# Design review: a minibinder against a Roseinatronobacter Hpt domain

## The starting interface

The starting design was a 73-residue minibinder that laid its first two helices against a largely helical surface of an Hpt domain-containing protein from Roseinatronobacter. All structures and binding outcomes here were computed, not measured.

Target sequence: MIAQLYEETRLDELLSLGGAELRDHFLADIQRCQAQLTQSMTFAASDQRQGLEQSRRVLHELRGISLTIGAAPLVKLCAEAEAYCDMGSLQDVIDRHADILTMCAALSDRISAHSAGLS

Starting binder sequence: SRYVILIILKTLLKRGKAEKAAKWIAKNFPELTTDEFKEILEQLIEDFGGSEEAIEFAEDALKYFKEEKKRRQ

Backbone model:
């Protein structure tokens, strides 16, 4: 059974209230977190301690965004990866990286497709 | 989470939607206390330099947040 990626009603309500400005703000934040996570994971190959710490901070931010918009599977995945960063378990973070990026892309597509209300 | 709530409030201040913002936040963050929400609203006012618009928005938002919290008890 595939869990729903986000609470459709919660996200739709929020985007209808905030319009294009809020939509664009969330898109930018999610896209920035994706880029920063890829960058810090790449850096971890050169400096594992620092790369994992940078990755942890990005995952924490992404978890907060996900929680606000109701993207529960992404919240869970970010929390797991964040915990592995704290444990120094680079491979476990790597193992989750692609799924995190996939969920971010899906969320961004959904947000981008939302018709920002001109009320 | 507080940071994202603040961003939501800043955006909705510009759109004049204090009631809907407050009710949405009360609905979706049931663990957020009135005191905590008030602290976020104080930060909002400060971020807007104490403008009359921000103060009015915050007063309205706090009123509706309290009403919605009571309704959901």
């Amino acid at each position: 059974m595939i869990a729903q990626l986000y609470e459709e009603t919660r996200l739709d309500e929020l985007l209808s209230l905030g319009g294009a400005e809020l939509r664009d703000h969330f898109l930018a934040d999610i896209q920035r977190c994706q880029a920063q996570l890829t960058q810090s994971m790449t850096f971890a190959a050169s400096d594992q301690r620092q790369g994992l710490e940078q990755s942890r901070r990005v995952l924490h931010e992404l978890r907060g965004i996900s929680l606000t918009i109701g993207a529960a599977p992404l919240v869970k995945l970010c929390a797991e990866a964040e915990a592995y960063c704290d444990m120094g378990s680079l491979q476990d973070v790597i193992d989750r990286h692609a799924d995190i990026l996939t969920m971010c892309a899906a969320l961004s597509d959904r947000i981008s497709a939302h018709s920002a209300g001109l009320s | 989470s507080r940071y994202v709530i603040l961003i939501i409030l800043k955006t909705l201040l510009k759109r004049g939607k204090a009631e809907k913002a407050a009710k949405w936040i009360a609905k979706n963050f049931p663990e957020l206390t009135t005191d905590e929400f008030k602290e976020i609203l104080e930060q909002l006012i400060e971020d807007f330099g104490g403008s009359e618009e921000a103060i009015e928005f915050a007063e309205d938002a706090l009123k509706y947040f309290k009403e919605e919290k009571k309704r959901r008890q």

Along binder helix 1, Val4 rested on target Phe26 and Thr68, Ile7 on target His25, Ile8 on target Leu14, and Thr11 on target Glu21 and Leu22. Binder Lys14 formed a salt bridge with that glutamate. Binder Leu12, Arg15, Lys17, Lys20 and Trp24 surrounded target Leu17. On helix 2, Lys27 paired with target Glu13, and Asn28 hydrogen-bonded to target Arg10.

## Helix 1 beside target Leu17

Trial 1 changed binder Leu12 to Ala. With this replacement included, the binder was predicted to outbind the starting design by a wide margin. Leucine had leaned on target Leu17, whereas alanine only grazed Leu17 and Gly18. Binder Ile8 now reached target Leu22, and Arg15 gained a hydrogen bond to the backbone of target Ser16, although Lys17, Lys20 and Lys27 lost interactions. The smaller side chain may have let the helix settle more favorably. This variant became the baseline.

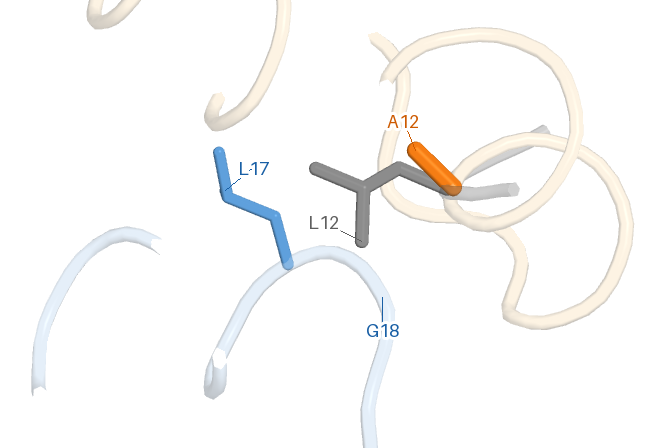
Leu12 to Ala beside target Leu17 and Gly18, with the old side chain gray, the new one orange and target residues blue. In every panel, a dashed line is a polar contact in that particular model; some don't hold up in repeat predictions, and the text doesn't count them.

## Helix 2 along target Arg10 and Glu13

In trial 2, binder Lys27 to Asn was modelled as a roughly affinity-neutral change. The lysine was by then only brushing target Glu13, so little was apparently lost when asparagine made no lasting contact. The baseline kept Lys27.

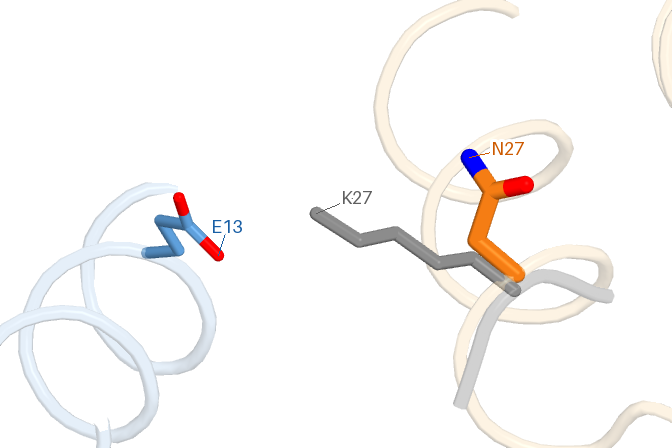
Lys27 to Asn near target Glu13.

For binder Trp24 to Tyr, in trial 3, the model expected binding to fall. Tryptophan had covered target Glu13, Leu14 and Leu17 and hydrogen-bonded to the glutamate. Tyrosine kept those neighbors and added target Arg10, but bonded to the backbone of target Thr68 instead. The broader indole ring probably suited this patch better, and Trp24 stayed.

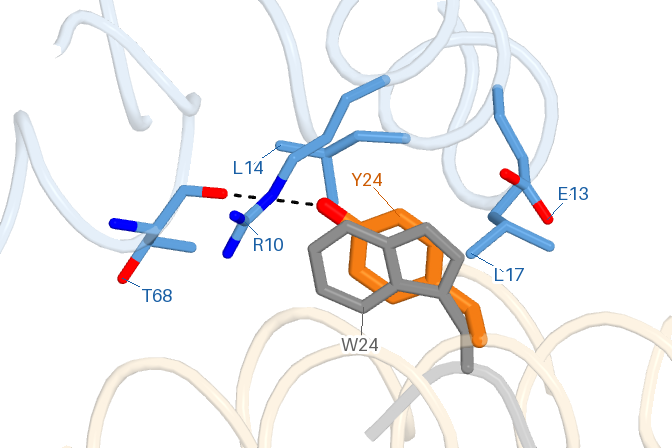
Trp24 to Tyr among target Arg10, Glu13, Leu14, Leu17 and Thr68.

Trial 4 combined binder Tyr3 to Met, Ala21 to Met and Asn28 to Asp. All told, the variant was predicted to bind more weakly than the baseline. Met3 settled on target His25 and Met21 on target Leu17. Asp28 formed a salt bridge with target Arg10 but brought its negative charge close to target Glu13. The binder also shifted, and its Ile8 left target Leu14. Repulsion or crowding could have contributed, but no single replacement could be blamed, and none was kept.

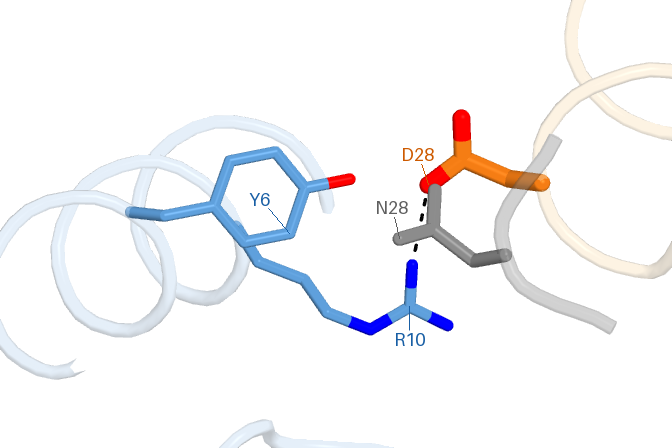
Asn28 to Asp with target Tyr6 and Arg10.

## Helix 1 at the turn around target Gly18

In the model, trial 5's binder Thr11 to Phe appeared to leave the design worse at binding. The ring retained threonine's contacts with target Gly18, Glu21 and Leu22 and extended to His25. However, binder Ile8, Lys14 and Arg15 lost the interactions gained in trial 1, suggesting that the bulk disturbed its neighbors. Thr11 remained.

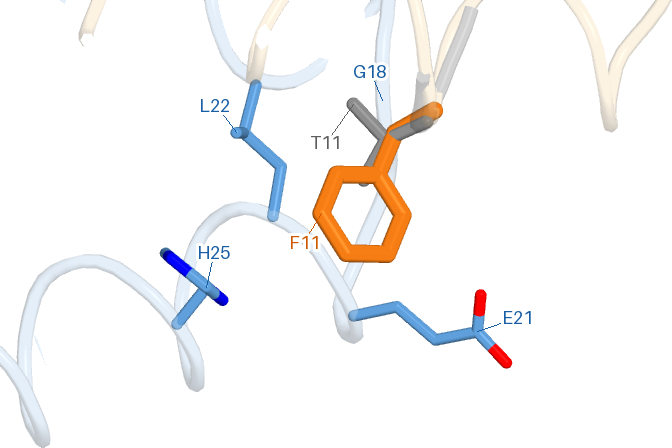
Thr11 to Phe against target Gly18, Glu21, Leu22 and His25.

Trial 6 concerned binder Arg15 to His. Relative to the baseline, predicted affinity was sharply lowered. Arginine had hydrogen-bonded to the backbone of target Ser16 and Leu17 while lying across Gly18 and Gly19. Histidine kept only the Gly18 contact. Backbone carbonyls at a helix end welcome a flexible hydrogen-bond donor, and a short, rigid ring probably fitted this turn poorly.

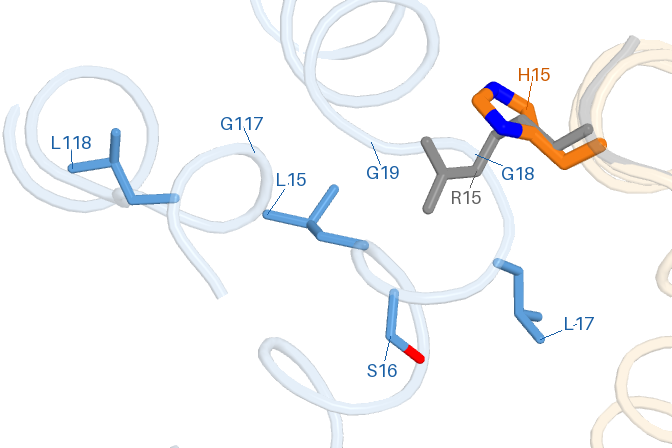
Arg15 to His beside target Ser16, Leu17, Gly18 and Gly19.

Trial 7 joined binder Arg15 to Tyr, Asn28 to Tyr and Phe29 to Gln. With all three included, the binder was expected to underperform the baseline. Tyr15 touched target Gly18 without arginine's backbone bonds. Tyr28 lay against target Arg10 and hydrogen-bonded to Glu13, which lost its bond to binder Trp24. Gln29, in the loop, skimmed target Thr68 as phenylalanine had. The set was discarded.

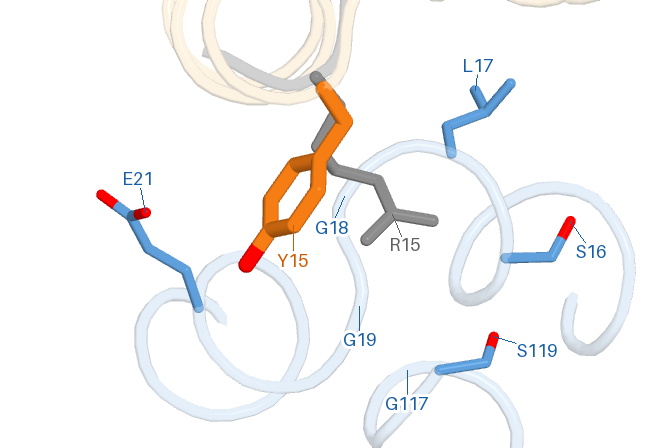
Arg15 to Tyr, one of three replacements, near target Ser16, Leu17, Gly18 and Gly19.

Trial 8 isolated binder Arg15 to Tyr, which was computed to be a strongly affinity-reducing change. No reliable arrangement of the complex emerged, so contacts could not explain the result. The other replacements in trial 7 may together have softened the loss.

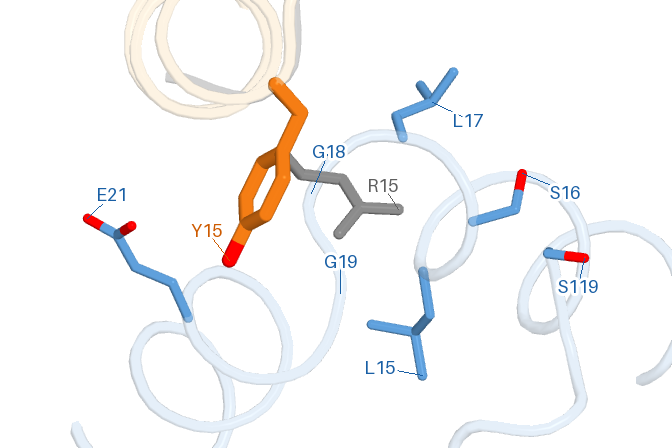
Arg15 to Tyr alone, with target Ser16, Leu17, Gly18, Gly19 and Glu21.

For trial 9's binder Ile8 to Leu, Arg15 to Tyr and Ala21 to Trp, the model expected binding to fall steeply. The binder's placement was again too uncertain to interpret. Tyr15 alone had sufficed for a large loss, leaving the effects of Leu8 and Trp21 unresolved. The baseline still carried only Leu12 to Ala.

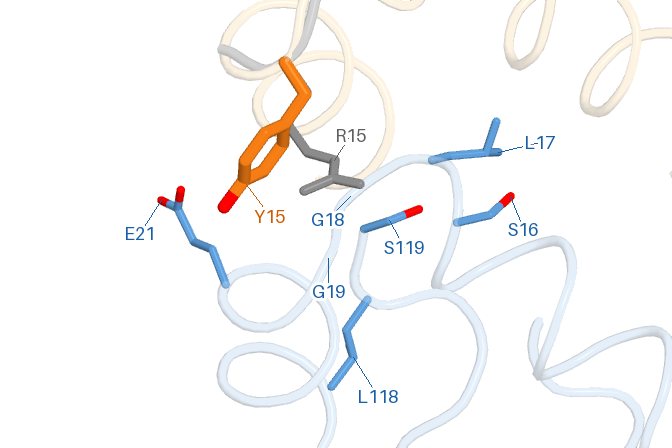
Arg15 to Tyr near target Ser16, Leu17, Gly18 and Gly19, with the variant superimposed on the earlier design's pose.

## The nonpolar patch at target Leu14 and Leu17

Trial 10 changed binder Ala21 to Ile, and all told, the variant was predicted to bind far more weakly. Alanine, on helix 2, had scarcely reached target Leu17. Isoleucine pressed against it, as did binder Lys20. These added contacts did not explain the loss, though a branched side chain may have been hard to accommodate here. Ala21 was retained.

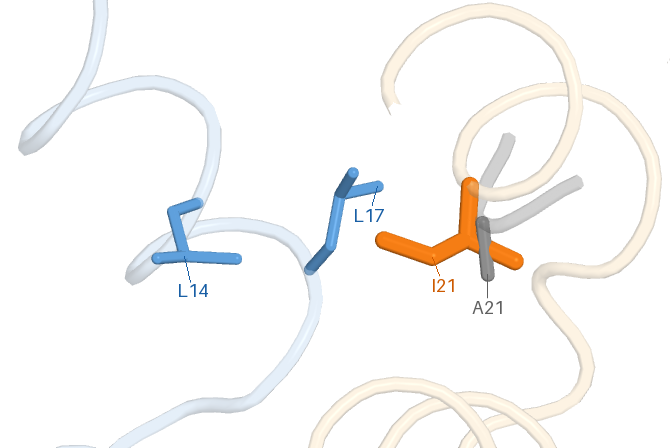
Ala21 to Ile beside target Leu14 and Leu17.

As modelled in trial 11, binder Ile8 to Val appeared to leave the design worse at binding. Valine still met target Leu14 and Leu22, and binder Lys27 regained its salt bridge with target Glu13. With one carbon fewer, valine plausibly filled the space between the leucines less fully. The baseline was unchanged.

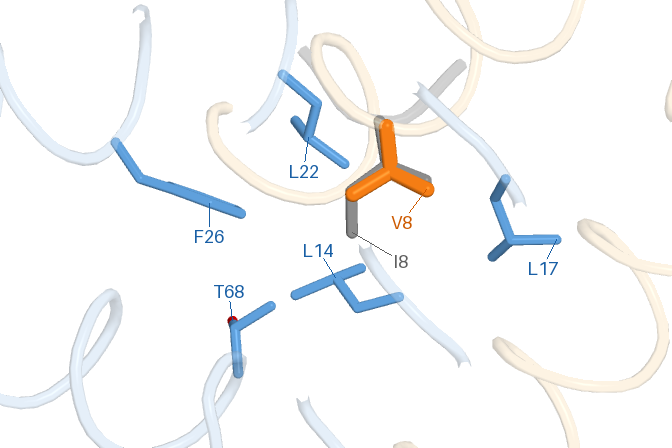
Ile8 to Val among target Leu14, Leu17, Leu22, Phe26 and Thr68.

## The start of helix 1 at target His25 and Phe26

Trial 12 brought together binder Val4 to Phe, Arg15 to Gln and Lys38 to Glu. Relative to the baseline, predicted affinity was raised. Phe4 kept valine's contacts with target Phe26 and Thr68 and added Gly64 and Ile65. Gln15 rested on target Gly18 without arginine's backbone bonds, so those bonds were dispensable in this combination. Position 38, on helix 3, had no persistent target contact before or after. The wider reach of Phe4 was a plausible source of the gain, but it was not isolated. All three replacements entered the baseline.

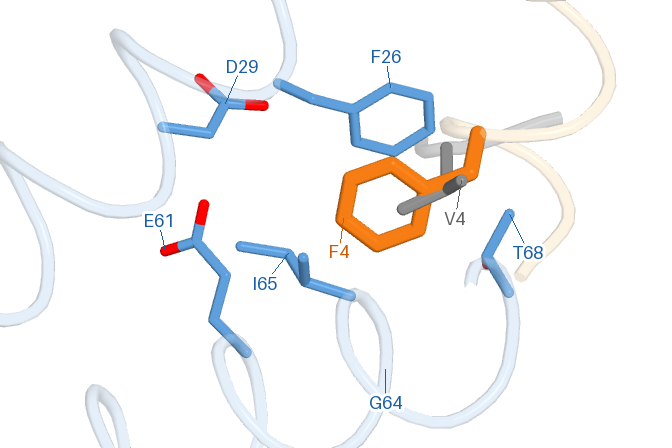
Val4 to Phe with target Phe26, Gly64, Ile65 and Thr68.

With binder Ile7 to Lys included, trial 13's design was expected to underperform this new baseline. Lysine still lay against target His25 and added a salt bridge to Asp29. That pairing may not have repaid the cost of stripping water from a charged group where a nonpolar one had sat. Ile7 stayed.

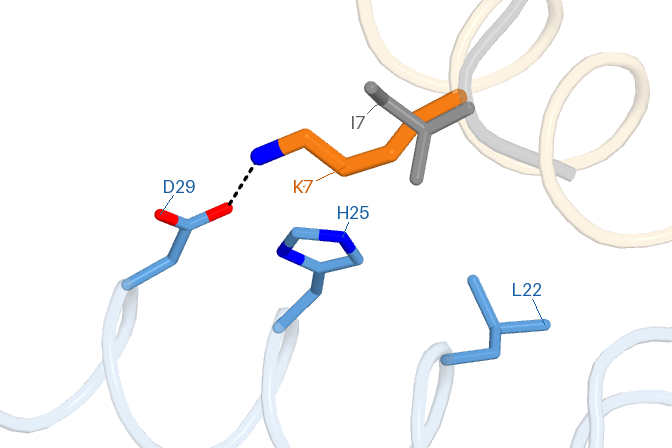
Ile7 to Lys near target Leu22, His25 and Asp29.

## Helix 2 facing target Arg10 and Leu17

In trial 14, binder Asn28 to Gly was a strongly affinity-reducing change for the modelled complex. Asparagine had both rested against target Arg10 and hydrogen-bonded to it, whereas glycine hardly made contact. Losing that side chain probably mattered, and glycine's flexibility may also have loosened the end of the helix. Asn28 was kept.

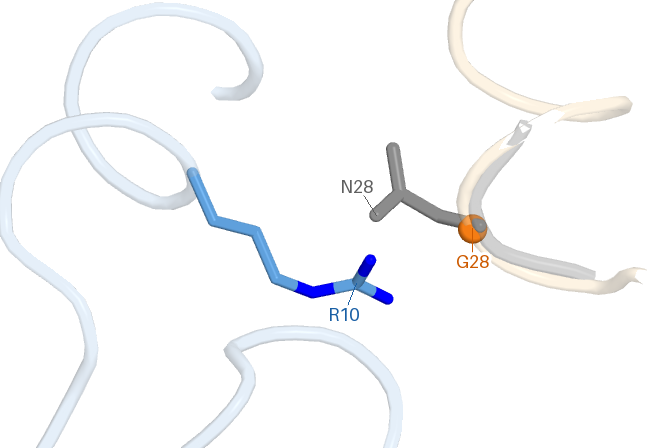
Asn28 to Gly beside target Arg10.

For binder Ala21 to Leu, in trial 15, the model expected binding to drop sharply. Both side chains sat against target Leu17, but leucine rearranged the surroundings. Binder Gln15 traded its packing on target Gly18 for a backbone hydrogen bond, while Lys17 moved its bond from target Ser16 to Leu17 and stopped packing there. As with isoleucine, the result suggested little room for bulk, and alanine remained.

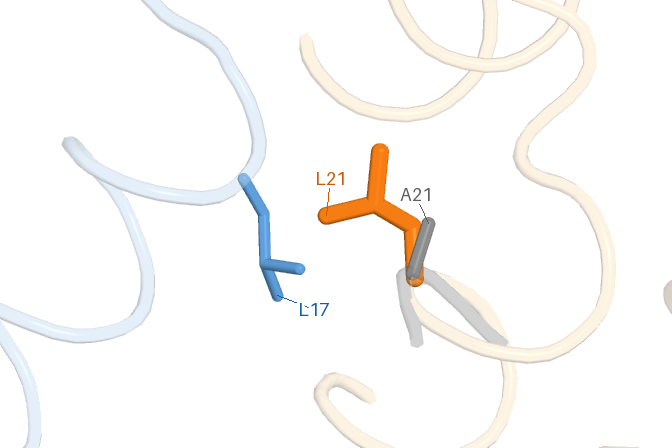
Ala21 to Leu beside target Leu17.

## Helix 1 at target Gly64 and Thr68

Trial 16 changed binder Phe4 to Asn. All told, this variant was predicted to bind the target more strongly. Asparagine gave up target Phe26 and Ile65, stayed against Thr68, and hydrogen-bonded to both Thr68 and the backbone of Gly64. Well-placed polar bonds apparently served this site better than broad aromatic contact. The replacement was kept.

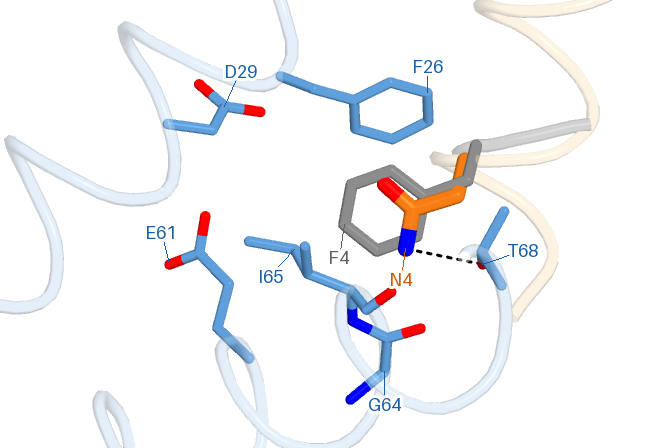
Phe4 to Asn among target Phe26, Gly64, Ile65 and Thr68.

## The interface as a whole

The best design came from trial 16 and differed from the start by Val4 to Asn, Leu12 to Ala, Arg15 to Gln and Lys38 to Glu. It was predicted to bind far better than the starting design, with a confidently modelled interface.

Final binder sequence: SRYNILIILKTALKQGKAEKAAKWIAKNFPELTTDEFEEILEQLIEDFGGSEEAIEFAEDALKYFKEEKKRRQ

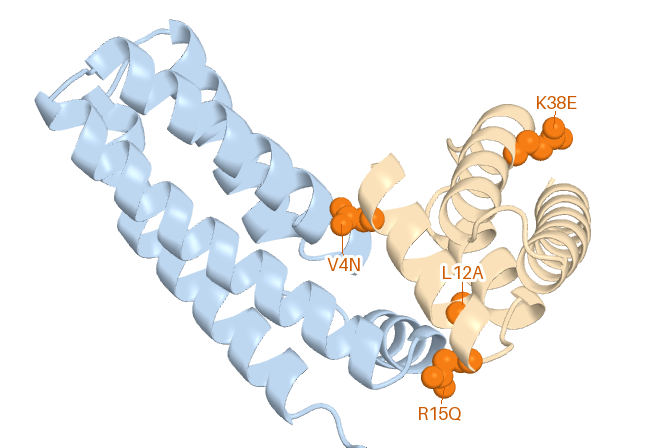
The final complex, with the target pale blue, the binder pale orange and side chains that differ from the start as orange spheres.

The predictions favored a nonpolar center, with binder Ile8 and Trp24 on target Leu14, Trp24 also on target Leu17, and Ile7 on target His25. Nearby they preferred compact side chains at binder Thr11, Ala12 and Ala21. The favored rim was polar, with Asn4 bonding to target Gly64 and Thr68, Asn28 against target Arg10, and the unvaried Lys14 paired with target Glu21. Binder position 15 accommodated flexible, polar arginine or glutamine, the latter tested only in combination. The predictions argued against rings at binder positions 11 and 15, bulk at 21, lysine at 7, valine at 8, tyrosine at 24 and glycine at 28, even where such replacements added contacts.